User: The target is PTS sugar transporter subunit IIB from Aerococcus christensenii: MIHIILACAAGMSTSMLVTQMQKAAKTQEEEVSIRAISTSEIDHVVATEKVDLILLGPQVKYQEKTIKERVQSQGVPVAVIAMSDYGRMDGKAVLKAALQMIKG

The starting minibinder is: HEEEDEEEKRRRRREDRREFKEYMKAFGKEGKYLVRLIRRLRRKKKKAEEGGGSDDEEEEEIEQLMEQIKIQIELMKQQAPYLIKMAKEIANQ

The two are predicted to dock like this:
Amino acid sequence: MIHIILACAAGMSTSMLVTQMQKAAKTQEEEVSIRAISTSEIDHVVATEKVDLILLGPQVKYQEKTIKERVQSQGVPVAVIAMSDYGRMDGKAVLKAALQMIKG
Amino acid sequence: HEEEDEEEKRRRRREDRREFKEYMKAFGKEGKYLVRLIRRLRRKKKKAEEGGGSDDEEEEEIEQLMEQIKIQIELMKQQAPYLIKMAKEIANQ
Repeated sequence: MIHIILACAAGMSTSMLVTQMQKAAKTQEEEVSIRAISTSEIDHVVATEKVDLILLGPQVKYQEKTIKERVQSQGVPVAVIAMSDYGRMDGKAVLKAALQMIKG
Repeated sequence: HEEEDEEEKRRRRREDRREFKEYMKAFGKEGKYLVRLIRRLRRKKKKAEEGGGSDDEEEEEIEQLMEQIKIQIELMKQQAPYLIKMAKEIANQ
């Protein structure tokens, strides 16, 4: 099972984007776990759970370098969700990009 | 098979309304976040004035907040056309 974490600004809920990604994964018969957290929870989550990819919301792009450095030792790739995909809640596009990063 | 077509139309209308409501909720949350960013920026500027000037870290934090606000406005600008499209589709049902 592939474990994808969406990390956003505190208090933001991306439930619709997560739902759209889960819907696309079900249609493609991909076994994925997709959860949204706050960027402040990243260190705890990667230390206690299996994480294959961290996707950052565009609002927290400024944290990308710092987050990559913090999780580098655990080998977890980090990428920023395209602003247009986030704004449109295009879960299919976000999932496609995520799976390409994980599987190559 | 007009009965099956009419049931499919009703199902699509219900789905369209649900999607619109969820998108509206998401858009509302983006607006609330924008308000939070603006309030946070005002607090940081007020603190900098009360401290008799700001240091480089405070100025960097203020600049980052201003950039975050710009990004948030741009995100909401990209969401608006899709809200308009969904509203038009519902109005035509």

Where do they meet?

Model: Binder helix 1 lies along the target's A9–M16 stretch and reaches M89. Helix 2 covers target P58, Q59, Y62 and the region from M83 to G87. All structures and binding effects here are computed, not measured. Each round is compared with the template, the best design so far.

User: I'm thinking about K29E in binder helix 1. Worth it?

Model: Probably, yes; a gain in binding is predicted. Lysine only rests against target S13, whereas glutamate hydrogen-bonds to its backbone. A carboxylate can accept a bond from a backbone NH, which may explain the gain. K29E enters the template.

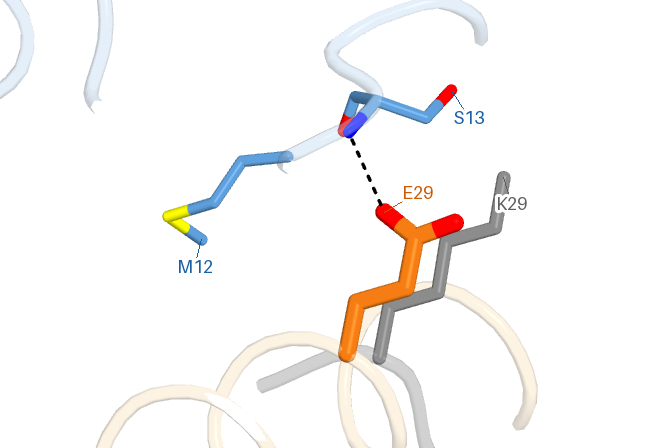
K29E beside target M12 and S13, with the old side chain gray, the new one orange and target residues blue. Only one of the repeated predictions is pictured each time, with dashes for its possible hydrogen bonds; only those that persist from model to model count as bonds in the text.

User: What impact do E22N, E30D and Y33N, all in helix 1, have?

Model: Predicted binding strength decreases. The shorter D30 keeps the hydrogen bond to target Q59 but loses Y86 and M12. N33 gives up the tyrosine ring's contacts with target A9, M12 and Q59, while position 22 still just grazes M16. Either loss could be responsible.

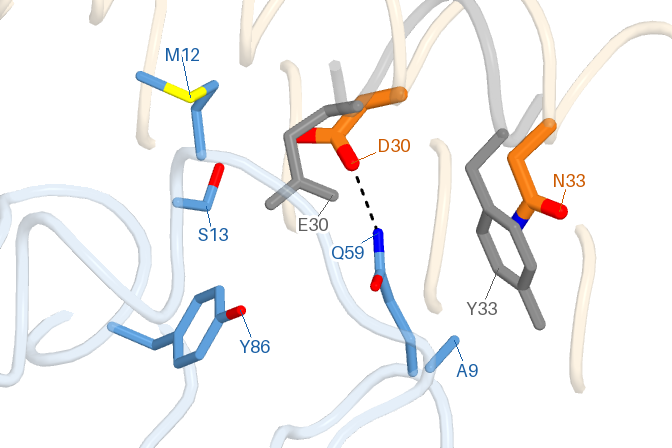
E30D and Y33N with target A9, M12, S13, Q59 and Y86.

User: Would Y23L, also in helix 1, outcompete the template?

Model: No, it is predicted to lose. Leucine keeps target M16 and M89 but drops tyrosine's contact and backbone hydrogen bond with G87. It may reach too little of this patch.

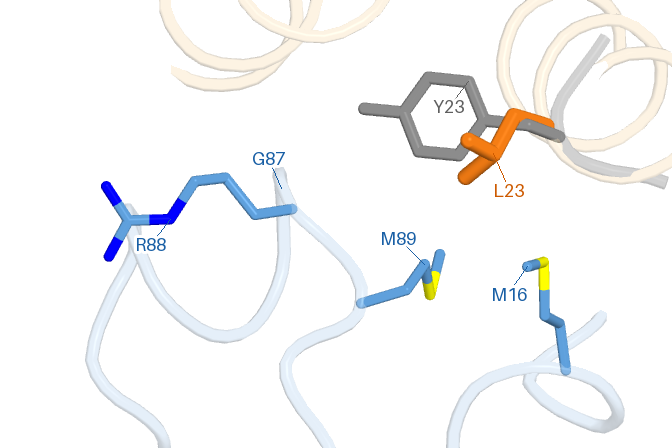
Y23L with target M16, G87, R88 and M89.

User: Do E19Q and E22Q in helix 1, with Q78E in helix 2, strengthen or weaken binding?

Model: Neither; predicted binding stays about the same. Q19 loses a faint contact with target M16 as Q22 settles against it. E78 still touches target M83 and S84, but without glutamine's backbone hydrogen bond. The template stands.

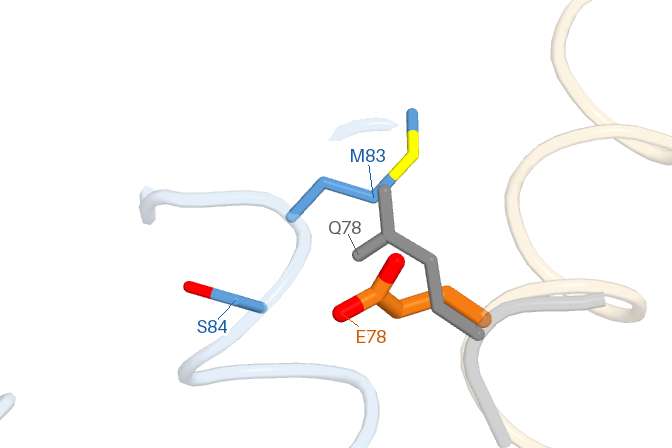
Q78E with target M83 and S84.

User: Is it worth combining E29K and E30D with I71D in helix 2?

Model: Probably not; binding is predicted to fall. K29 forfeits the bond to target S13, and D30 again loses M12 and Y86. D71 lies against target M83, which isoleucine only brushed. Undoing the earlier gain at 29 probably contributes, but these effects aren't separable.

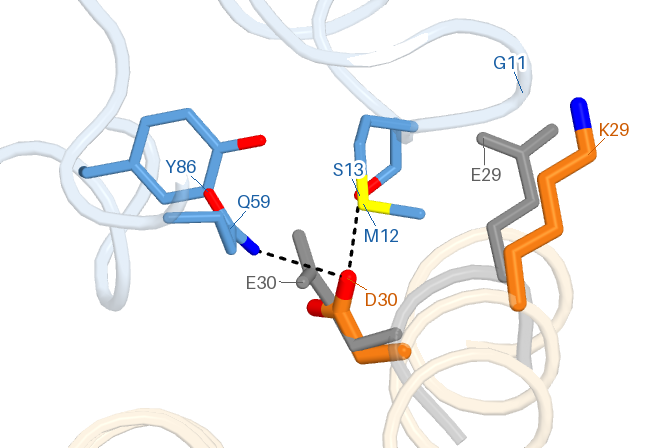
E30D and E29K with target G11, M12, S13, Q59 and Y86.

User: Identify the impact of D55S, in a binder loop, with Q78I.

Model: Predicted binding strength increases. I78 trades the hydrogen bond to target S84 for close contact with it and stays against M83, a natural partner for a hydrophobic side chain. Position 55 makes no lasting target contact either way, so I78 is the likelier cause, though unproven. Both carry forward.

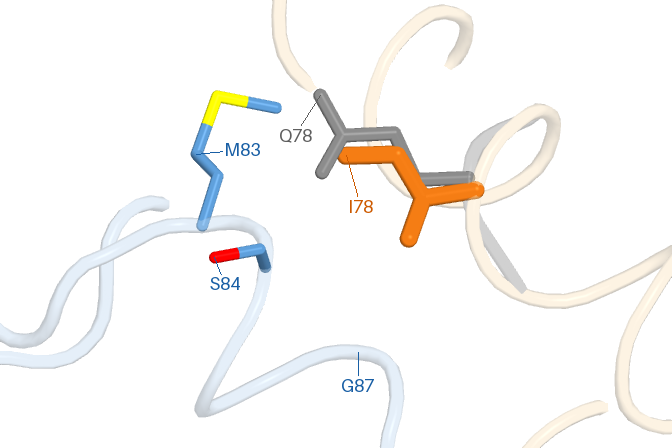
Q78I with target M83, S84 and G87.

User: Would Y33W, with Y82R in helix 2, beat the template?

Model: No, it is expected to lose. Tryptophan keeps target A9 and M12 but misses Q59, perhaps because its bulkier ring fits differently. R82 hydrogen-bonds to the backbone of target R88, where tyrosine rested, but brings like charges together. Binder I78 also slips off S84.

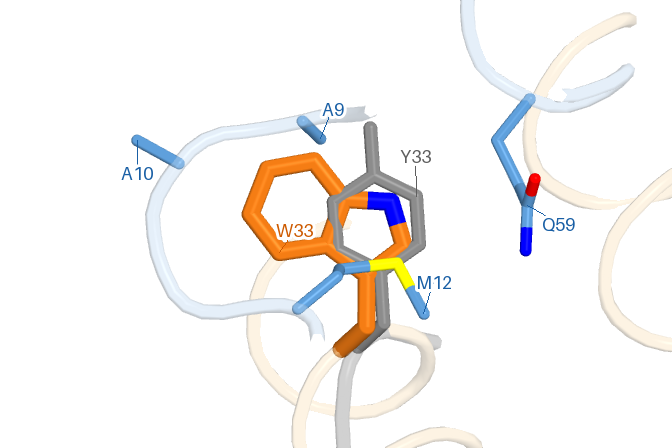
Y33W with target A9, A10, M12 and Q59.

User: Does Q64M in helix 2 strengthen or weaken binding?

Model: Neither, by prediction. Glutamine and methionine, similar in length, both lie against target Y62, and the extra hydrophobicity brings no evident benefit. Q64 stays.

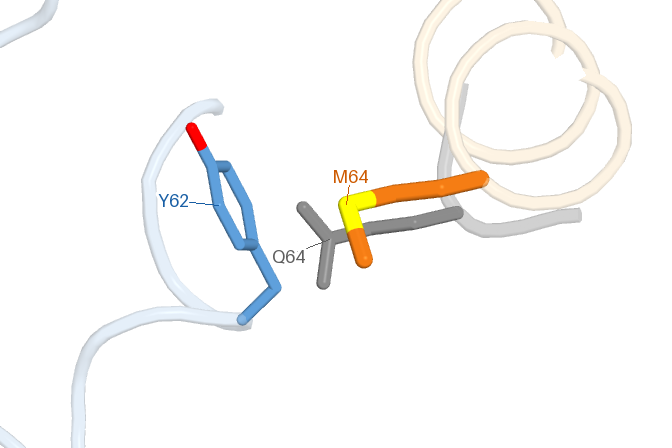
Q64M beside target Y62.

User: How about E19M and Y23N, plus L75T in helix 2? Worth it?

Model: Probably not; predicted binding falls sharply. N23 only skims target M16 and M89, losing tyrosine's hold on G87 and R88. T75 keeps target Y86 but loses Q59, and M19 merely brushes Q20 and K23. Putting small polar residues at two packing positions plausibly explains the drop.

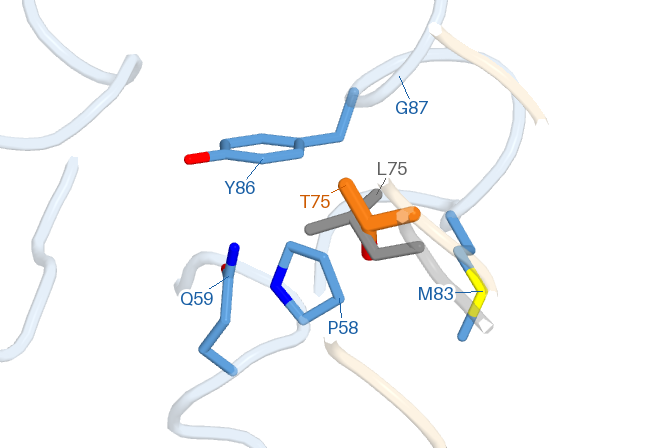
L75T with target P58, Q59, M83, Y86 and G87.

User: What is the impact of I71D alone?

Model: Computed binding strength increases. Isoleucine hardly reaches target P58 and M83, whereas aspartate forms a salt bridge with K61, a plausible source of the gain. This suggests its companions caused the earlier loss. D71 joins the template.

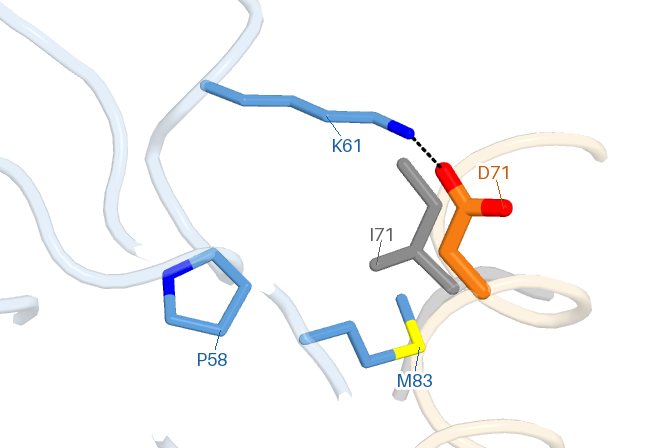
I71D with target P58, K61 and M83.

User: Would Y23M and E30S, with I73K in helix 2, outcompete the template?

Model: Yes, they are predicted to. Flexible M23 loses the bond to target G87 but spans M16, R88 and M89. S30 surrenders the bonds to Q59 and Y86, and position 73 stays off the target. Elsewhere, binder E19 and Q72 gain hydrogen bonds to target Q20 and Q59, and E22 meets M16, which may compensate. All three carry forward, with no individual credit.

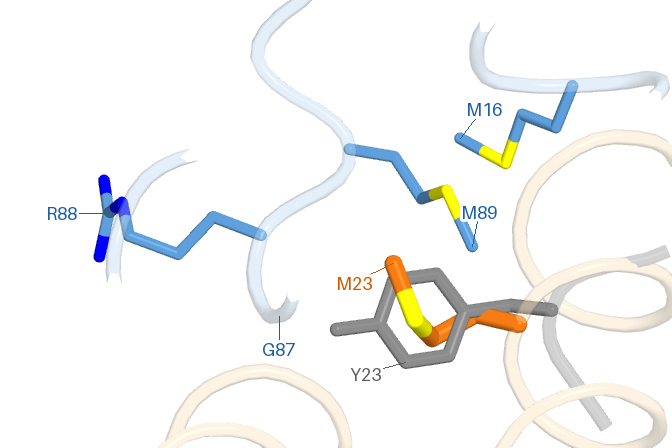
Y23M with target M16, G87, R88 and M89.

User: Does E29N, with Q68E and I78F in helix 2, strengthen or weaken binding?

Model: The set is predicted to weaken it. Shorter, neutral N29 keeps target M12 but loses glutamate's hydrogen bonds to the S13 backbone and side chain. E68 still meets target Y62, and F78 still meets M83 and S84. Position 29 is the main suspect, though binder Y33 and R36 also lose target A9 and A10.

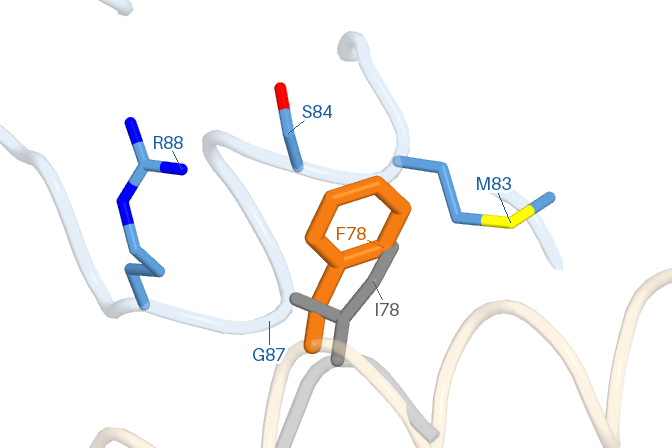
I78F with target M83, S84, G87 and R88.

User: Are Y82N and K85D in helix 2 worth it?

Model: Not for binding; no real change is expected. Asparagine rests against target R88 as tyrosine does, suggesting the ring is dispensable, and position 85 has no stable target contact. Neither is adopted here.

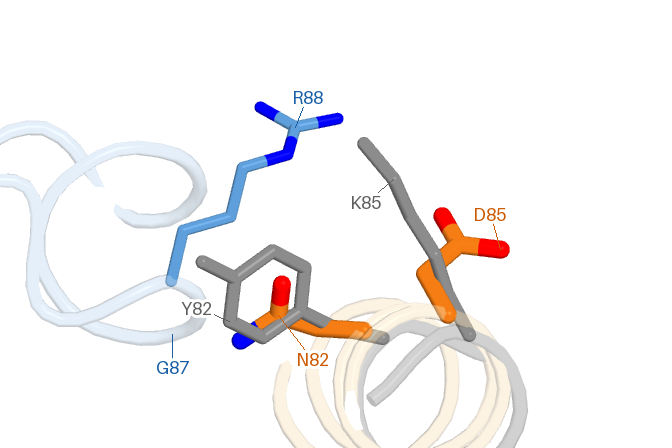
Y82N and K85D near target G87 and R88.

User: Identify the impact of Y33R, I78D and Y82D.

Model: Predicted binding strength drops steeply. The template's residues cover target A9, M12 and Q59 from position 33, M83 and S84 from 78, and R88 from 82. The variant has no reliable modelled placement, so its contacts are unknown. Burying charges against largely nonpolar surfaces could be the cost.

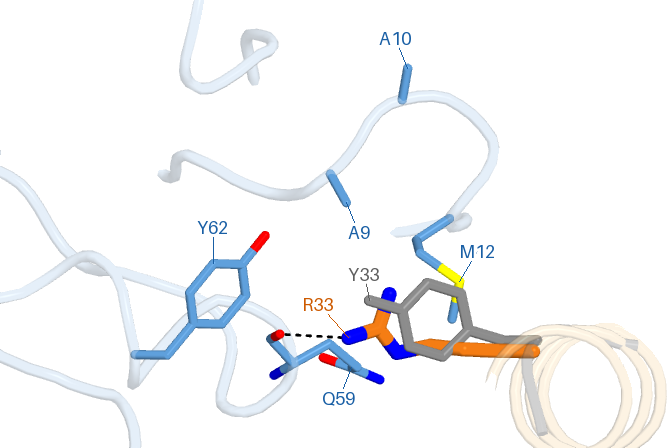
Y33R with target A9, A10, M12, Q59 and Y62.

User: Would Q79D in helix 2 outcompete the template?

Model: No, it is predicted to lose heavily. Glutamine lies against target G87, and with aspartate the complex cannot be modelled with confidence. Glycine offers mostly backbone, so a short, charged side chain may be stranded there without a partner.

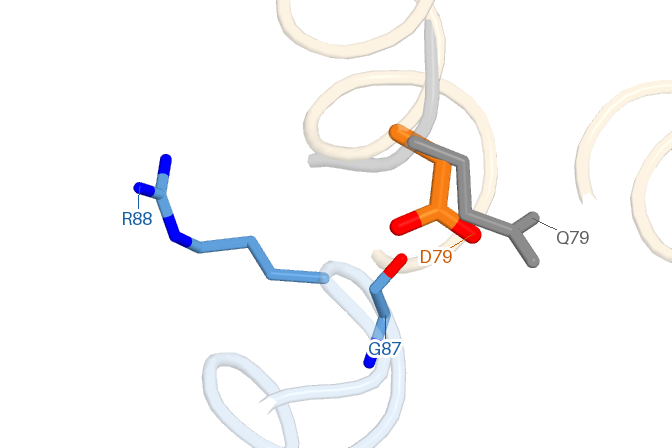
Q79D, laid onto the earlier design's pose, near target G87 and R88.

User: Does A26I in helix 1, with P81E and Y82N in helix 2, strengthen or weaken binding?

Model: They are predicted to strengthen it. Alanine only grazes target M12 and M89, while the larger isoleucine nestles against M16 and M89. N82 keeps target R88. E81 stays clear of the target, but removing proline may steady the helix, so packing needn't be the whole explanation. All three enter the template.

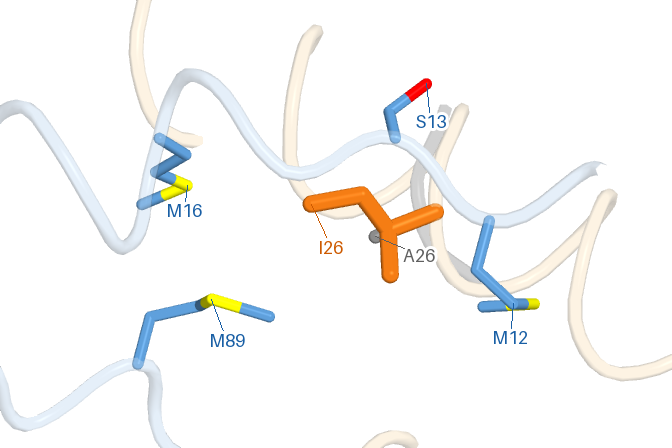
A26I with target M12, S13, M16 and M89.

User: I'm considering S30A and D71E. Worth it?

Model: Not for binding; the prediction is about level. Both small residues at 30 just brush target M12. In this template D71 touches target M83 without bridging to K61. The longer glutamate does both, yet brings no clear gain, which the contacts don't explain. The template is unchanged.

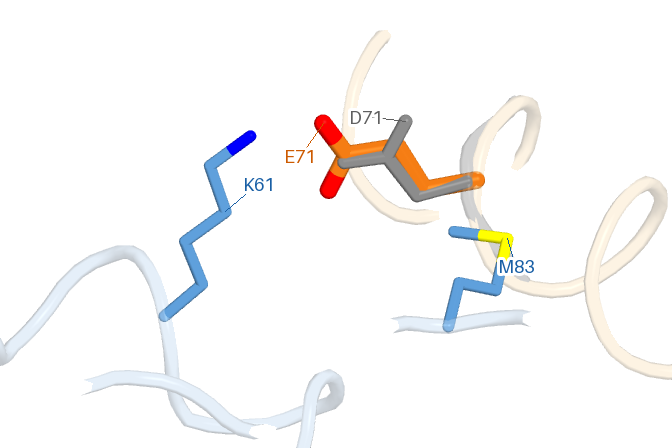
D71E with target K61 and M83.

User: What impact do E22Y, E29K and Y33V have?

Model: Predicted binding strength falls a long way. Y22 keeps target M16 and adds hydrogen bonds to S13 and S15, but K29 loses glutamate's bonds to S13. Small V33 touches M12 instead of A9 and Q59, and binder I26 leaves both its methionines. Those losses seem to outweigh anything Y22 offers.

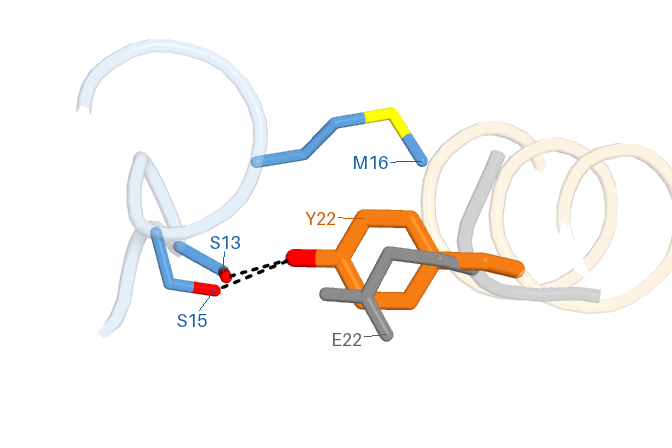
E22Y with target S13, S15 and M16.

User: Which design is best overall?

Model: The template carrying Y23M, A26I, K29E, E30S, D55S, I71D, I73K, Q78I, P81E and Y82N. Its modelled interface is confident, and its predicted binding is far better than the start's: HEEEDEEEKRRRRREDRREFKEMMKIFGESGKYLVRLIRRLRRKKKKAEEGGGSSDEEEEEIEQLMEQIKDQKELMKIQAENLIKMAKEIANQ

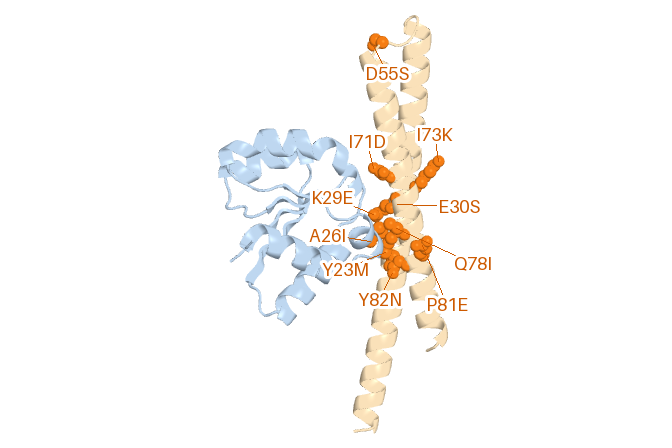
The final complex, target pale blue and binder pale orange, with side chains that differ from the start as orange spheres.

User: So what does this target want from a binder?

Model: On helix 1, the predictions favor glutamate at 29, hydrogen-bonding to target S13, and tyrosine at 33, against A9 and Q59. Every variant replacing Y33 fares worse, though always with other replacements present. They also favor hydrophobic bulk by target M16 and M89, as with I26. Position 23 accommodates tyrosine or methionine, while 30 can be small.

On helix 2, they favor hydrophobic L75 and I78 over target M83, S84 and Y86, glutamine at 79 against G87, and an acid at 71 near K61. Positions 64 and 82 look more tolerant.

The clearest things to avoid, by prediction, are aspartate at 79, lysine at 29 and leucine at 23. Combined replacements also argue against small polar residues at 23 and 75, and against putting charges at 33 and 78 together.